# Mutating a minibinder against a Myroides DinB-like protein

The target was a DinB-like domain-containing protein from Myroides.

Target sequence: MKTSDLSKLQYYIDSLPSKLNAFTEEEFAHKTAPDKWSKKELVGHLIDSATNNHHRFVRGQFEANPVISYAQNEWVLATSYQQMSQELVIDTWKMYNTFLLNLICTISPEILDKHMANGHTLSFLFADYVSHLEHHLEQIFEDFDFKA

Starting binder: MRRLTEDELEREAARRFYRRRDELADRGDPVMQAARQAGIPFGGPDPELQALYQREYERAAREYNQ

Here is the predicted structure of the unmutated complex.
Amino acid sequence: MKTSDLSKLQYYIDSLPSKLNAFTEEEFAHKTAPDKWSKKELVGHLIDSATNNHHRFVRGQFEANPVISYAQNEWVLATSYQQMSQELVIDTWKMYNTFLLNLICTISPEILDKHMANGHTLSFLFADYVSHLEHHLEQIFEDFDFKA
Amino acid sequence: MRRLTEDELEREAARRFYRRRDELADRGDPVMQAARQAGIPFGGPDPELQALYQREYERAAREYNQ
């Protein structure tokens, strides 16, 4: 597991809530097309990513290579993030990622590097989690400079 | 544009993988649609996903470290 991924997730936990709260409710909930997620739904999808990766990190410690996948569009619709307050969605994302960071930091390096879920080590899955988060941050924030 | 470390290249390639996967899924590619729908990690065990990640890694390496 790479120290840079831990530092990046902590940085996002500390910095993103204020940036997300700077959007008005209208901006945050705006859908450019019926089949495109709003910024609110994108953050909701990031909560769903946290939910499903939480299970990968836990079950991967005691099951042999559990396969955990989810129907991302159905999850966003069924959870109805678009109908939630901006504050609730942002606070949930922050708290769940704080919990998830604490969880990943408690798992021994041996388990992280040897135990598997979805055909990948838990350490690989954490790197993936951070990269997937960054993918969607580029969709939420125009000209977001996570790479400079 | 500065040179990237191998670590930074891997992260850039993963982000490019997700962008390209989404493009292909939007155009109707069934493997990419299934991978997106299921939340399959970048470079997943499927050879098509591994090939996509490898292509994006090589492209990023040429753009940043030539």

All structures and binding outcomes here were computed, and none was checked by experiment.

## Asp7Tyr and Gly44Gln

The Asp7Tyr and Gly44Gln candidate was predicted to associate about as readily as the starting design, which remained the template for further mutation. In the binder's first helix, Tyr7 traded a salt bridge with target Lys2 and a hydrogen bond to target Ser4 for broader packing and a hydrogen bond to target Asp5. Binder loop residue Gln44 hydrogen-bonded to target His120. The gains and losses may have cancelled.

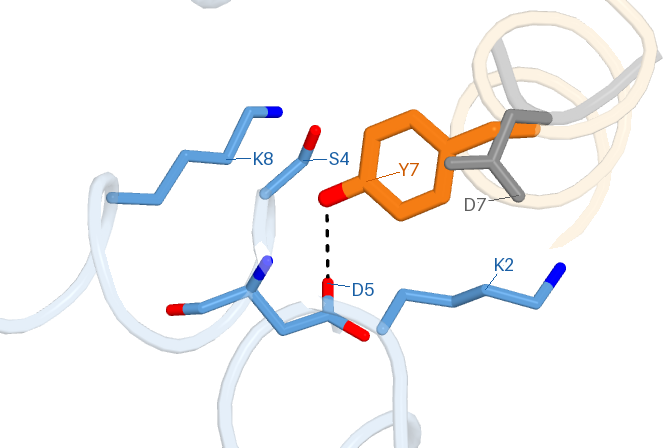
Asp7Tyr, with the old side chain gray, the new one orange, and target Lys2, Ser4, Asp5 and Lys8 blue. Throughout, dashed lines are the polar contacts of just the one model drawn; a bond that most other predictions lack is treated as absent in the text.

## Phe42Ala

With Phe42Ala, the binder was expected to bind more tightly, and it became the template. The phenylalanine had rested against target Phe124, Asp128 and Ser131, whereas alanine kept only the backbone hydrogen bond to Asp128. However, binder Arg11 and Arg15 now reached target Ser131, and binder Tyr18 packed against target Asp128. Removing the ring from the loop may have let the first helix settle closer.

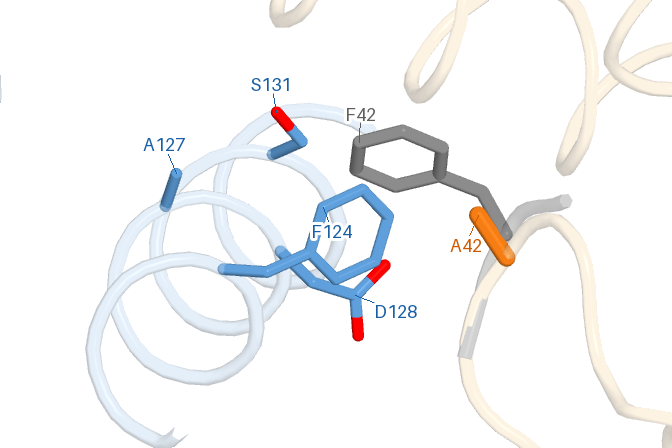
Phe42Ala beside target Phe124, Ala127, Asp128 and Ser131.

## Asp26Arg and Gly43Val

What Asp26Arg and Gly43Val did to predicted binding was weaken it greatly, so both were dropped. The original residues had only grazed target Lys36 and His120, respectively, and the candidate could not be placed reliably. Such slight contacts did not explain the loss, though valine may have restricted a loop that needed glycine's flexibility.

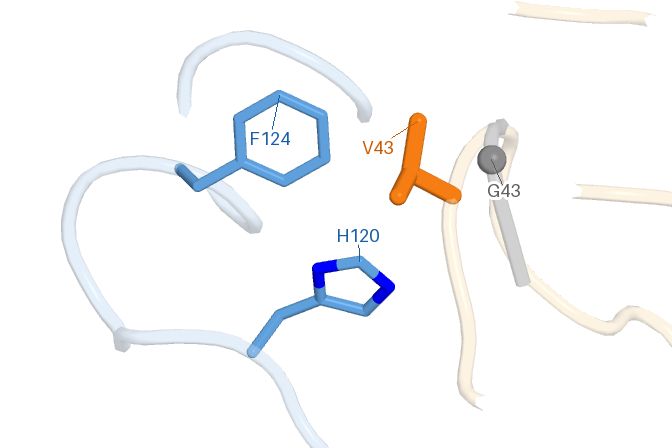
Gly43Val near target His120 and Phe124.

## Asp22Pro

For Asp22Pro, the computed result was a large loss relative to the template, which was retained. Binder Asp22 had hydrogen-bonded to target His135, and no dependable complex emerged with proline. Proline cannot make that side-chain bond and probably also distorted the first helix.

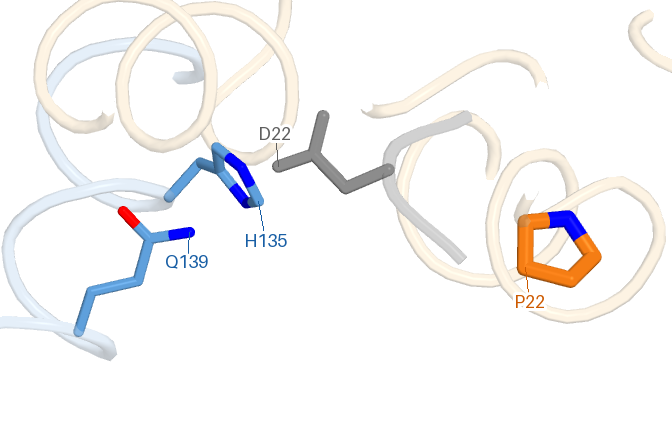
Asp22Pro laid onto the earlier design's pose, with target His135 and Gln139.

## Tyr18Asn

Introduced into the template, Tyr18Asn sharply loosened modelled binding and was discarded. From the first helix, binder Tyr18 had hydrogen-bonded to target Asp128 and lain against target Asp128, His132 and His135. With asparagine, the binding mode became uncertain, plausibly because a short amide offers neither the ring's surface nor the hydroxyl's reach.

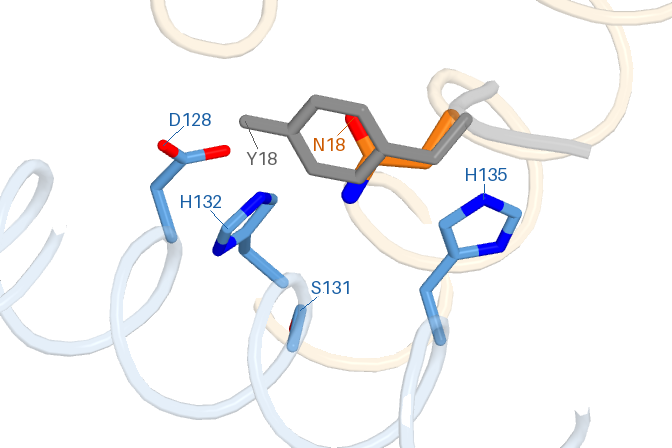
Tyr18Asn with target Asp128, Ser131, His132 and His135.

## Arg21His and Ala42Arg

Arg21His with Ala42Arg was predicted to be a setback, and the template stood. Binder position 21 lost its faint contact with target His135. Binder Arg42 kept the backbone bond and added a salt bridge to target Asp128, packing against target Phe124 and a hydrogen bond to target Ser131. Meanwhile, binder Arg11 lost its links to target Asp5 and Ser131, suggesting that the loop's new contacts came at the helix's expense.

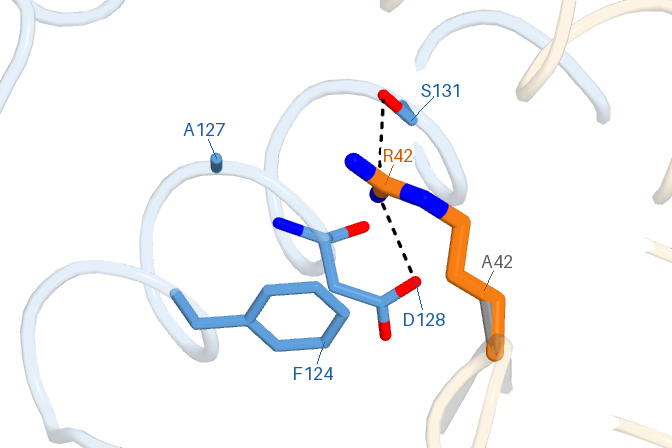
Ala42Arg beside target Phe124, Ala127, Asp128 and Ser131.

## Gln37Leu and Gly39Leu

The Gln37Leu and Gly39Leu candidate was predicted to associate far less readily than the template and was set aside. Gln37, in the binder's second helix, had hydrogen-bonded to target Gln72, Asn73 and Glu74, while the backbone of binder Gly39 bonded to target Arg56. The candidate found no convincing placement, perhaps because two leucines suited this polar surface poorly.

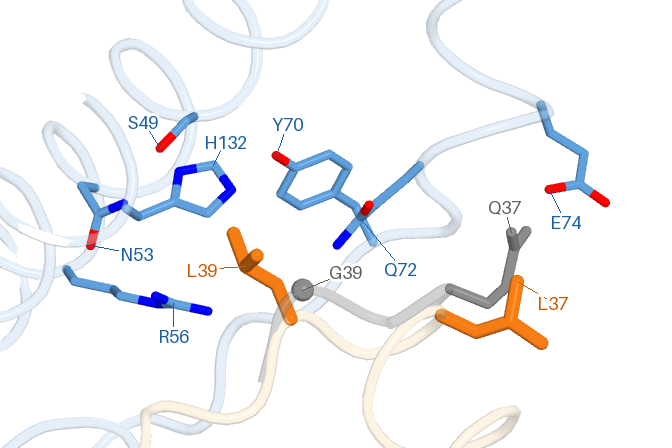
Gln37Leu and Gly39Leu with target Arg56, Tyr70, Gln72, Glu74 and His132.

## Asp22His

With Asp22His, the binder was expected to bind much less tightly, so aspartate stayed. As with proline, the complex could not be modelled with confidence. Histidine fits a helix far more easily than proline, so the two results together suggested that target His135 favored the small, acidic partner itself.

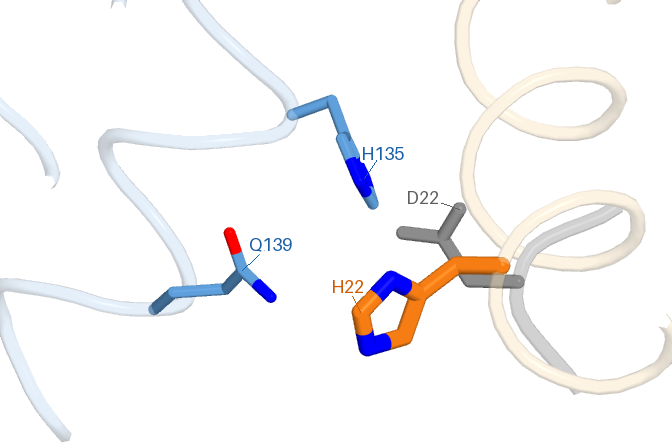
Asp22His near target His135 and Gln139.

## Gly39Asp

The effect of Gly39Asp on predicted binding was to strengthen it, and this candidate became the template. In place of glycine's backbone bond to target Arg56, the aspartate hydrogen-bonded to target Tyr70 and His132 and packed against the tyrosine. Both target side chains can donate hydrogen bonds to a carboxylate. That pairing apparently outweighed the loss of binder Gln37's packing with target Ala71 and binder Ala38's backbone bond to target Tyr70.

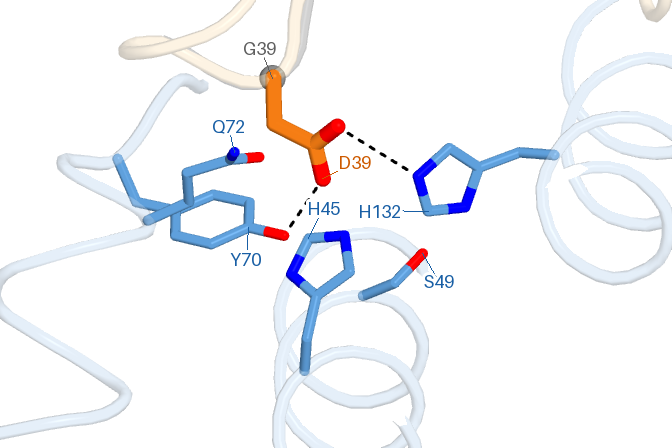
Gly39Asp among target His45, Ser49, Tyr70, Gln72 and His132.

## Gln37Arg and Pro45Glu

For Gln37Arg with Pro45Glu, the computed result was a gain over the template, and both were carried forward. Binder Arg37 kept the backbone-to-backbone bond with target Gln72 but gave up the bonds to target Asn73 and Glu74, which therefore seemed dispensable. In the binder's loop, Pro45 had brushed target Asn118, and Glu45 only skimmed target Asn65, Asn118 and Gly119. These contacts did not explain the gain.

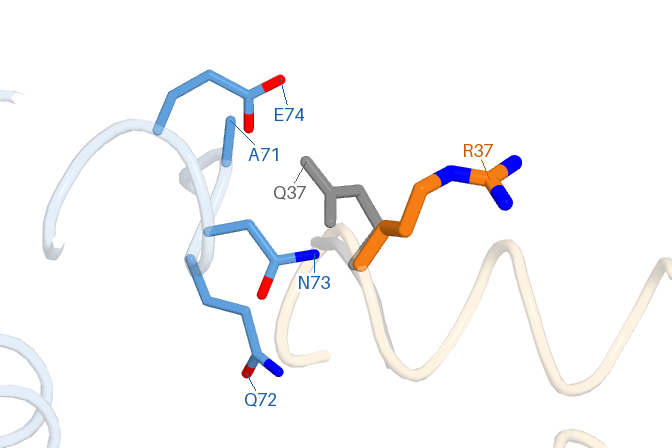
Gln37Arg alongside target Ala71, Gln72, Asn73 and Glu74.

## Arg11Lys and Ala14Lys

Built into the template's first helix, Arg11Lys and Ala14Lys loosened modelled binding and were not kept. Binder Lys11 preserved the salt bridge to target Asp5 and bonded to target Ser4, but lost arginine's contacts with target Lys8 and Ser131. Binder Lys14 pressed against target Phe124, Ala127, Asp128 and Ser131, a patch alanine had hardly reached, while binder Arg15 lost its packing with Ser131. Crowding was possible, but neither mutation was tested alone.

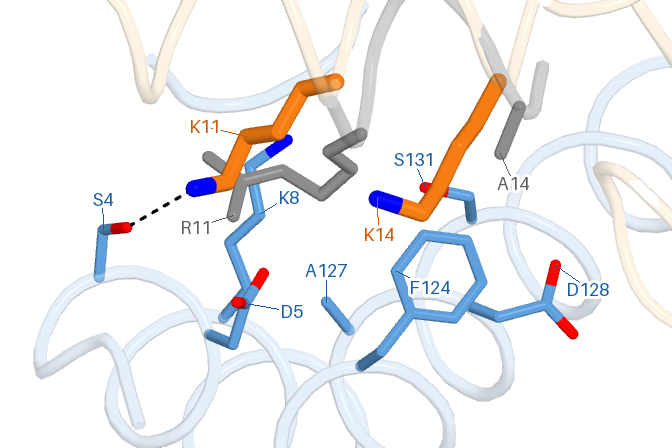
Arg11Lys and Ala14Lys with target Ser4, Asp5, Lys8, Phe124, Asp128 and Ser131.

## Ala42Asp and Glu45Phe

Ala42Asp with Glu45Phe was a large predicted setback, leaving the template unchanged. The backbone of binder Ala42 had bonded to target His120 and Asp128, while binder Glu45 sat at the interface's edge. No reliable complex emerged. Repulsion between the new aspartate and target Asp128 was a plausible cause, although the phenylalanine could also have contributed.

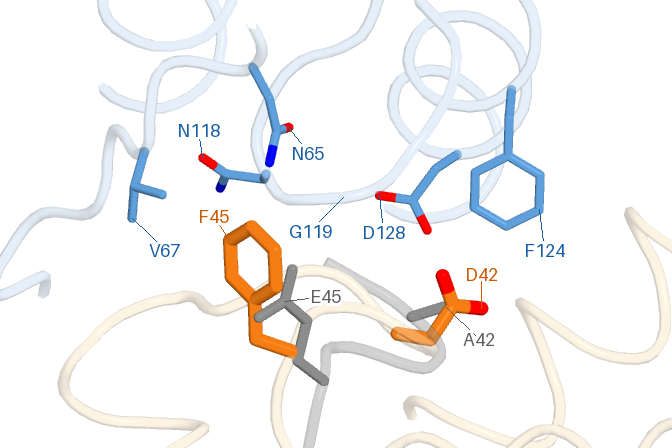
Glu45Phe and Ala42Asp with target Asn65, Asn118, Gly119, Phe124 and Asp128.

## Asp39Gly and Ala42Phe

The Asp39Gly and Ala42Phe candidate was predicted to associate far less readily than the template and was rejected. Restoring these starting residues removed the carboxylate that had engaged target Tyr70 and His132, and returned bulk to binder position 42. The binder's placement became uncertain, and the loss agreed with the earlier gains from each forward mutation.

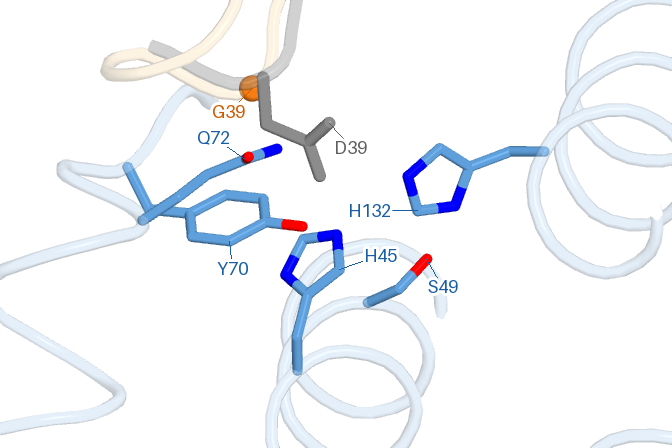
Asp39Gly among target His45, Ser49, Tyr70, Gln72 and His132.

## Gly44Leu

With Gly44Leu, the binder was expected to bind far less tightly, so glycine stayed. It had made only glancing contact with target His120, and leucine yielded no trustworthy complex. Glutamine had been tolerated here alongside Asp7Tyr in an earlier template, so the trouble may have been leucine's hydrophobic, branched side chain or the since-altered loop.

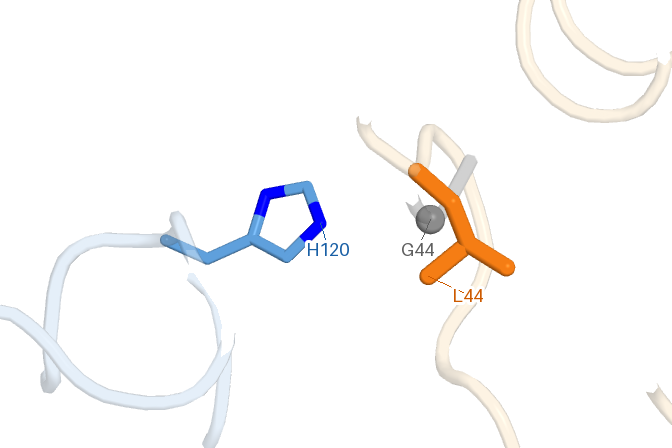
Gly44Leu near target His120.

## Asp7Ala and Ala42His

What Asp7Ala and Ala42His did to computed binding was weaken it severely, and neither was kept. Binder Ala7 still touched target Lys2 but lost the salt bridge. Binder His42 packed against target Phe124 and Asp128 and added a hydrogen bond to the latter. Yet binder Arg15 and Tyr18 lost the packing they had gained with Phe42Ala, again suggesting that bulk in the loop held the helix away.

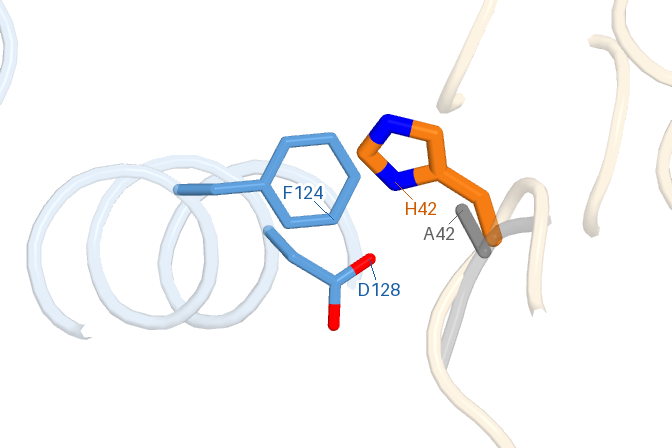
Ala42His beside target Phe124 and Asp128.

## Glu10Arg

For Glu10Arg, the predicted result was rough parity with the template, which stayed in place. Glu10, in the binder's first helix, had no persistent target contact by this stage, and arginine merely grazed target Phe124. Reversing a charge so peripheral seemed to matter little.

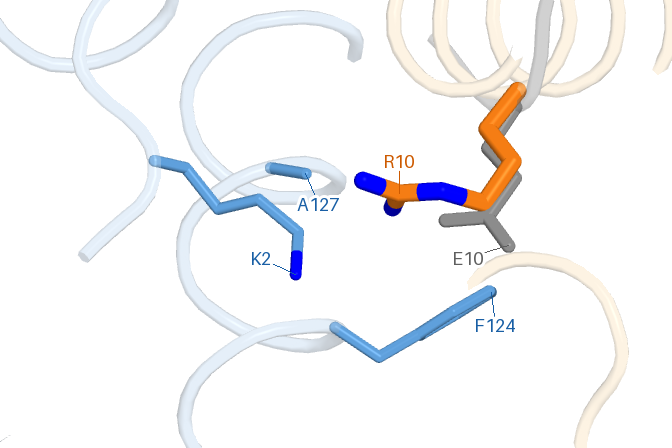
Glu10Arg with target Lys2, Phe124 and Ala127.

## Glu10Trp and Ala38Leu

Added to the template, Glu10Trp and Ala38Leu tightened predicted binding, and both were kept. Binder Trp10, like the glutamate, made no lasting target contact. Leu38, in the binder's second helix, lightly touched target Ala71 as well as the Ser69 and Tyr70 that alanine had brushed. Binder Arg11 lost its packing against target Lys8 and its closeness to that like charge, possibly easing repulsion, but the contacts offered no clear explanation.

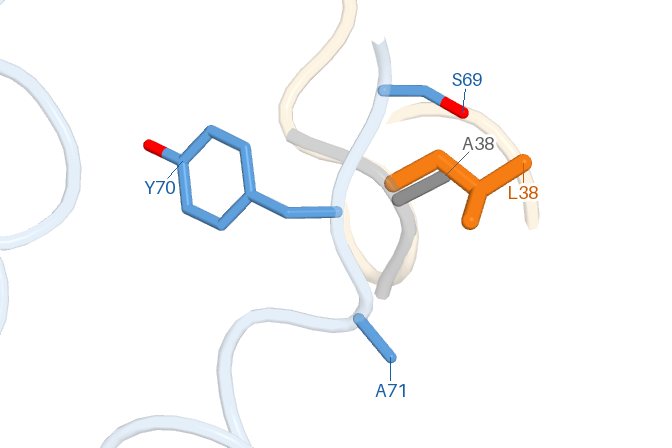
Ala38Leu alongside target Ser69, Tyr70 and Ala71.

## The final design

The best design combined Glu10Trp, Gln37Arg, Ala38Leu, Gly39Asp, Phe42Ala and Pro45Glu. It had a confidently modelled interface and was predicted to bind far better than the start.

Final binder: MRRLTEDELWREAARRFYRRRDELADRGDPVMQAARRLDIPAGGEDPELQALYQREYERAAREYNQ

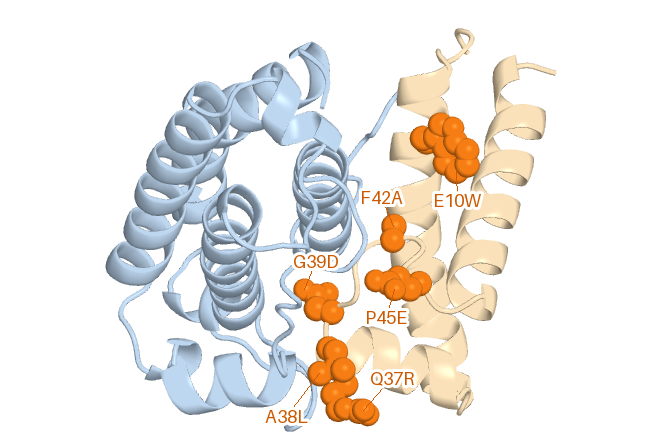
The final complex, with the target pale blue, the binder pale orange and the side chains that differ from the start as orange spheres.

## What the predictions favored

On the binder's first helix, the predictions favored Tyr18, an aromatic hydrogen-bonder against target Asp128, His132 and His135, and a small acid at position 22 facing target His135. Binder Asp7, Arg11 and Arg15 supplied complementary charges for target Lys2, Asp5 and Glu134, respectively.

In the binder's loop, they favored aspartate at 39, which in the final complex bonded to target His45, Tyr70 and His132, and a small residue at 42 whose backbone met target Asp128. Binder Pro41 packed against target His120 and Leu125, and binder Tyr53 against target Phe124. Binder positions 36 and 37 held target Gln72 through backbone bonds, and binder Glu45 reached the backbone of target Gly119.

The predictions argued against replacing binder Tyr18 or Asp22 and against leucine at 44. Candidates with hydrophobic replacements at binder positions 39, 43 or 45 also fared poorly, though each carried a second mutation. Every candidate that enlarged Ala42, likewise always with a second mutation, lost predicted binding, even when the larger side chain made more contacts of its own.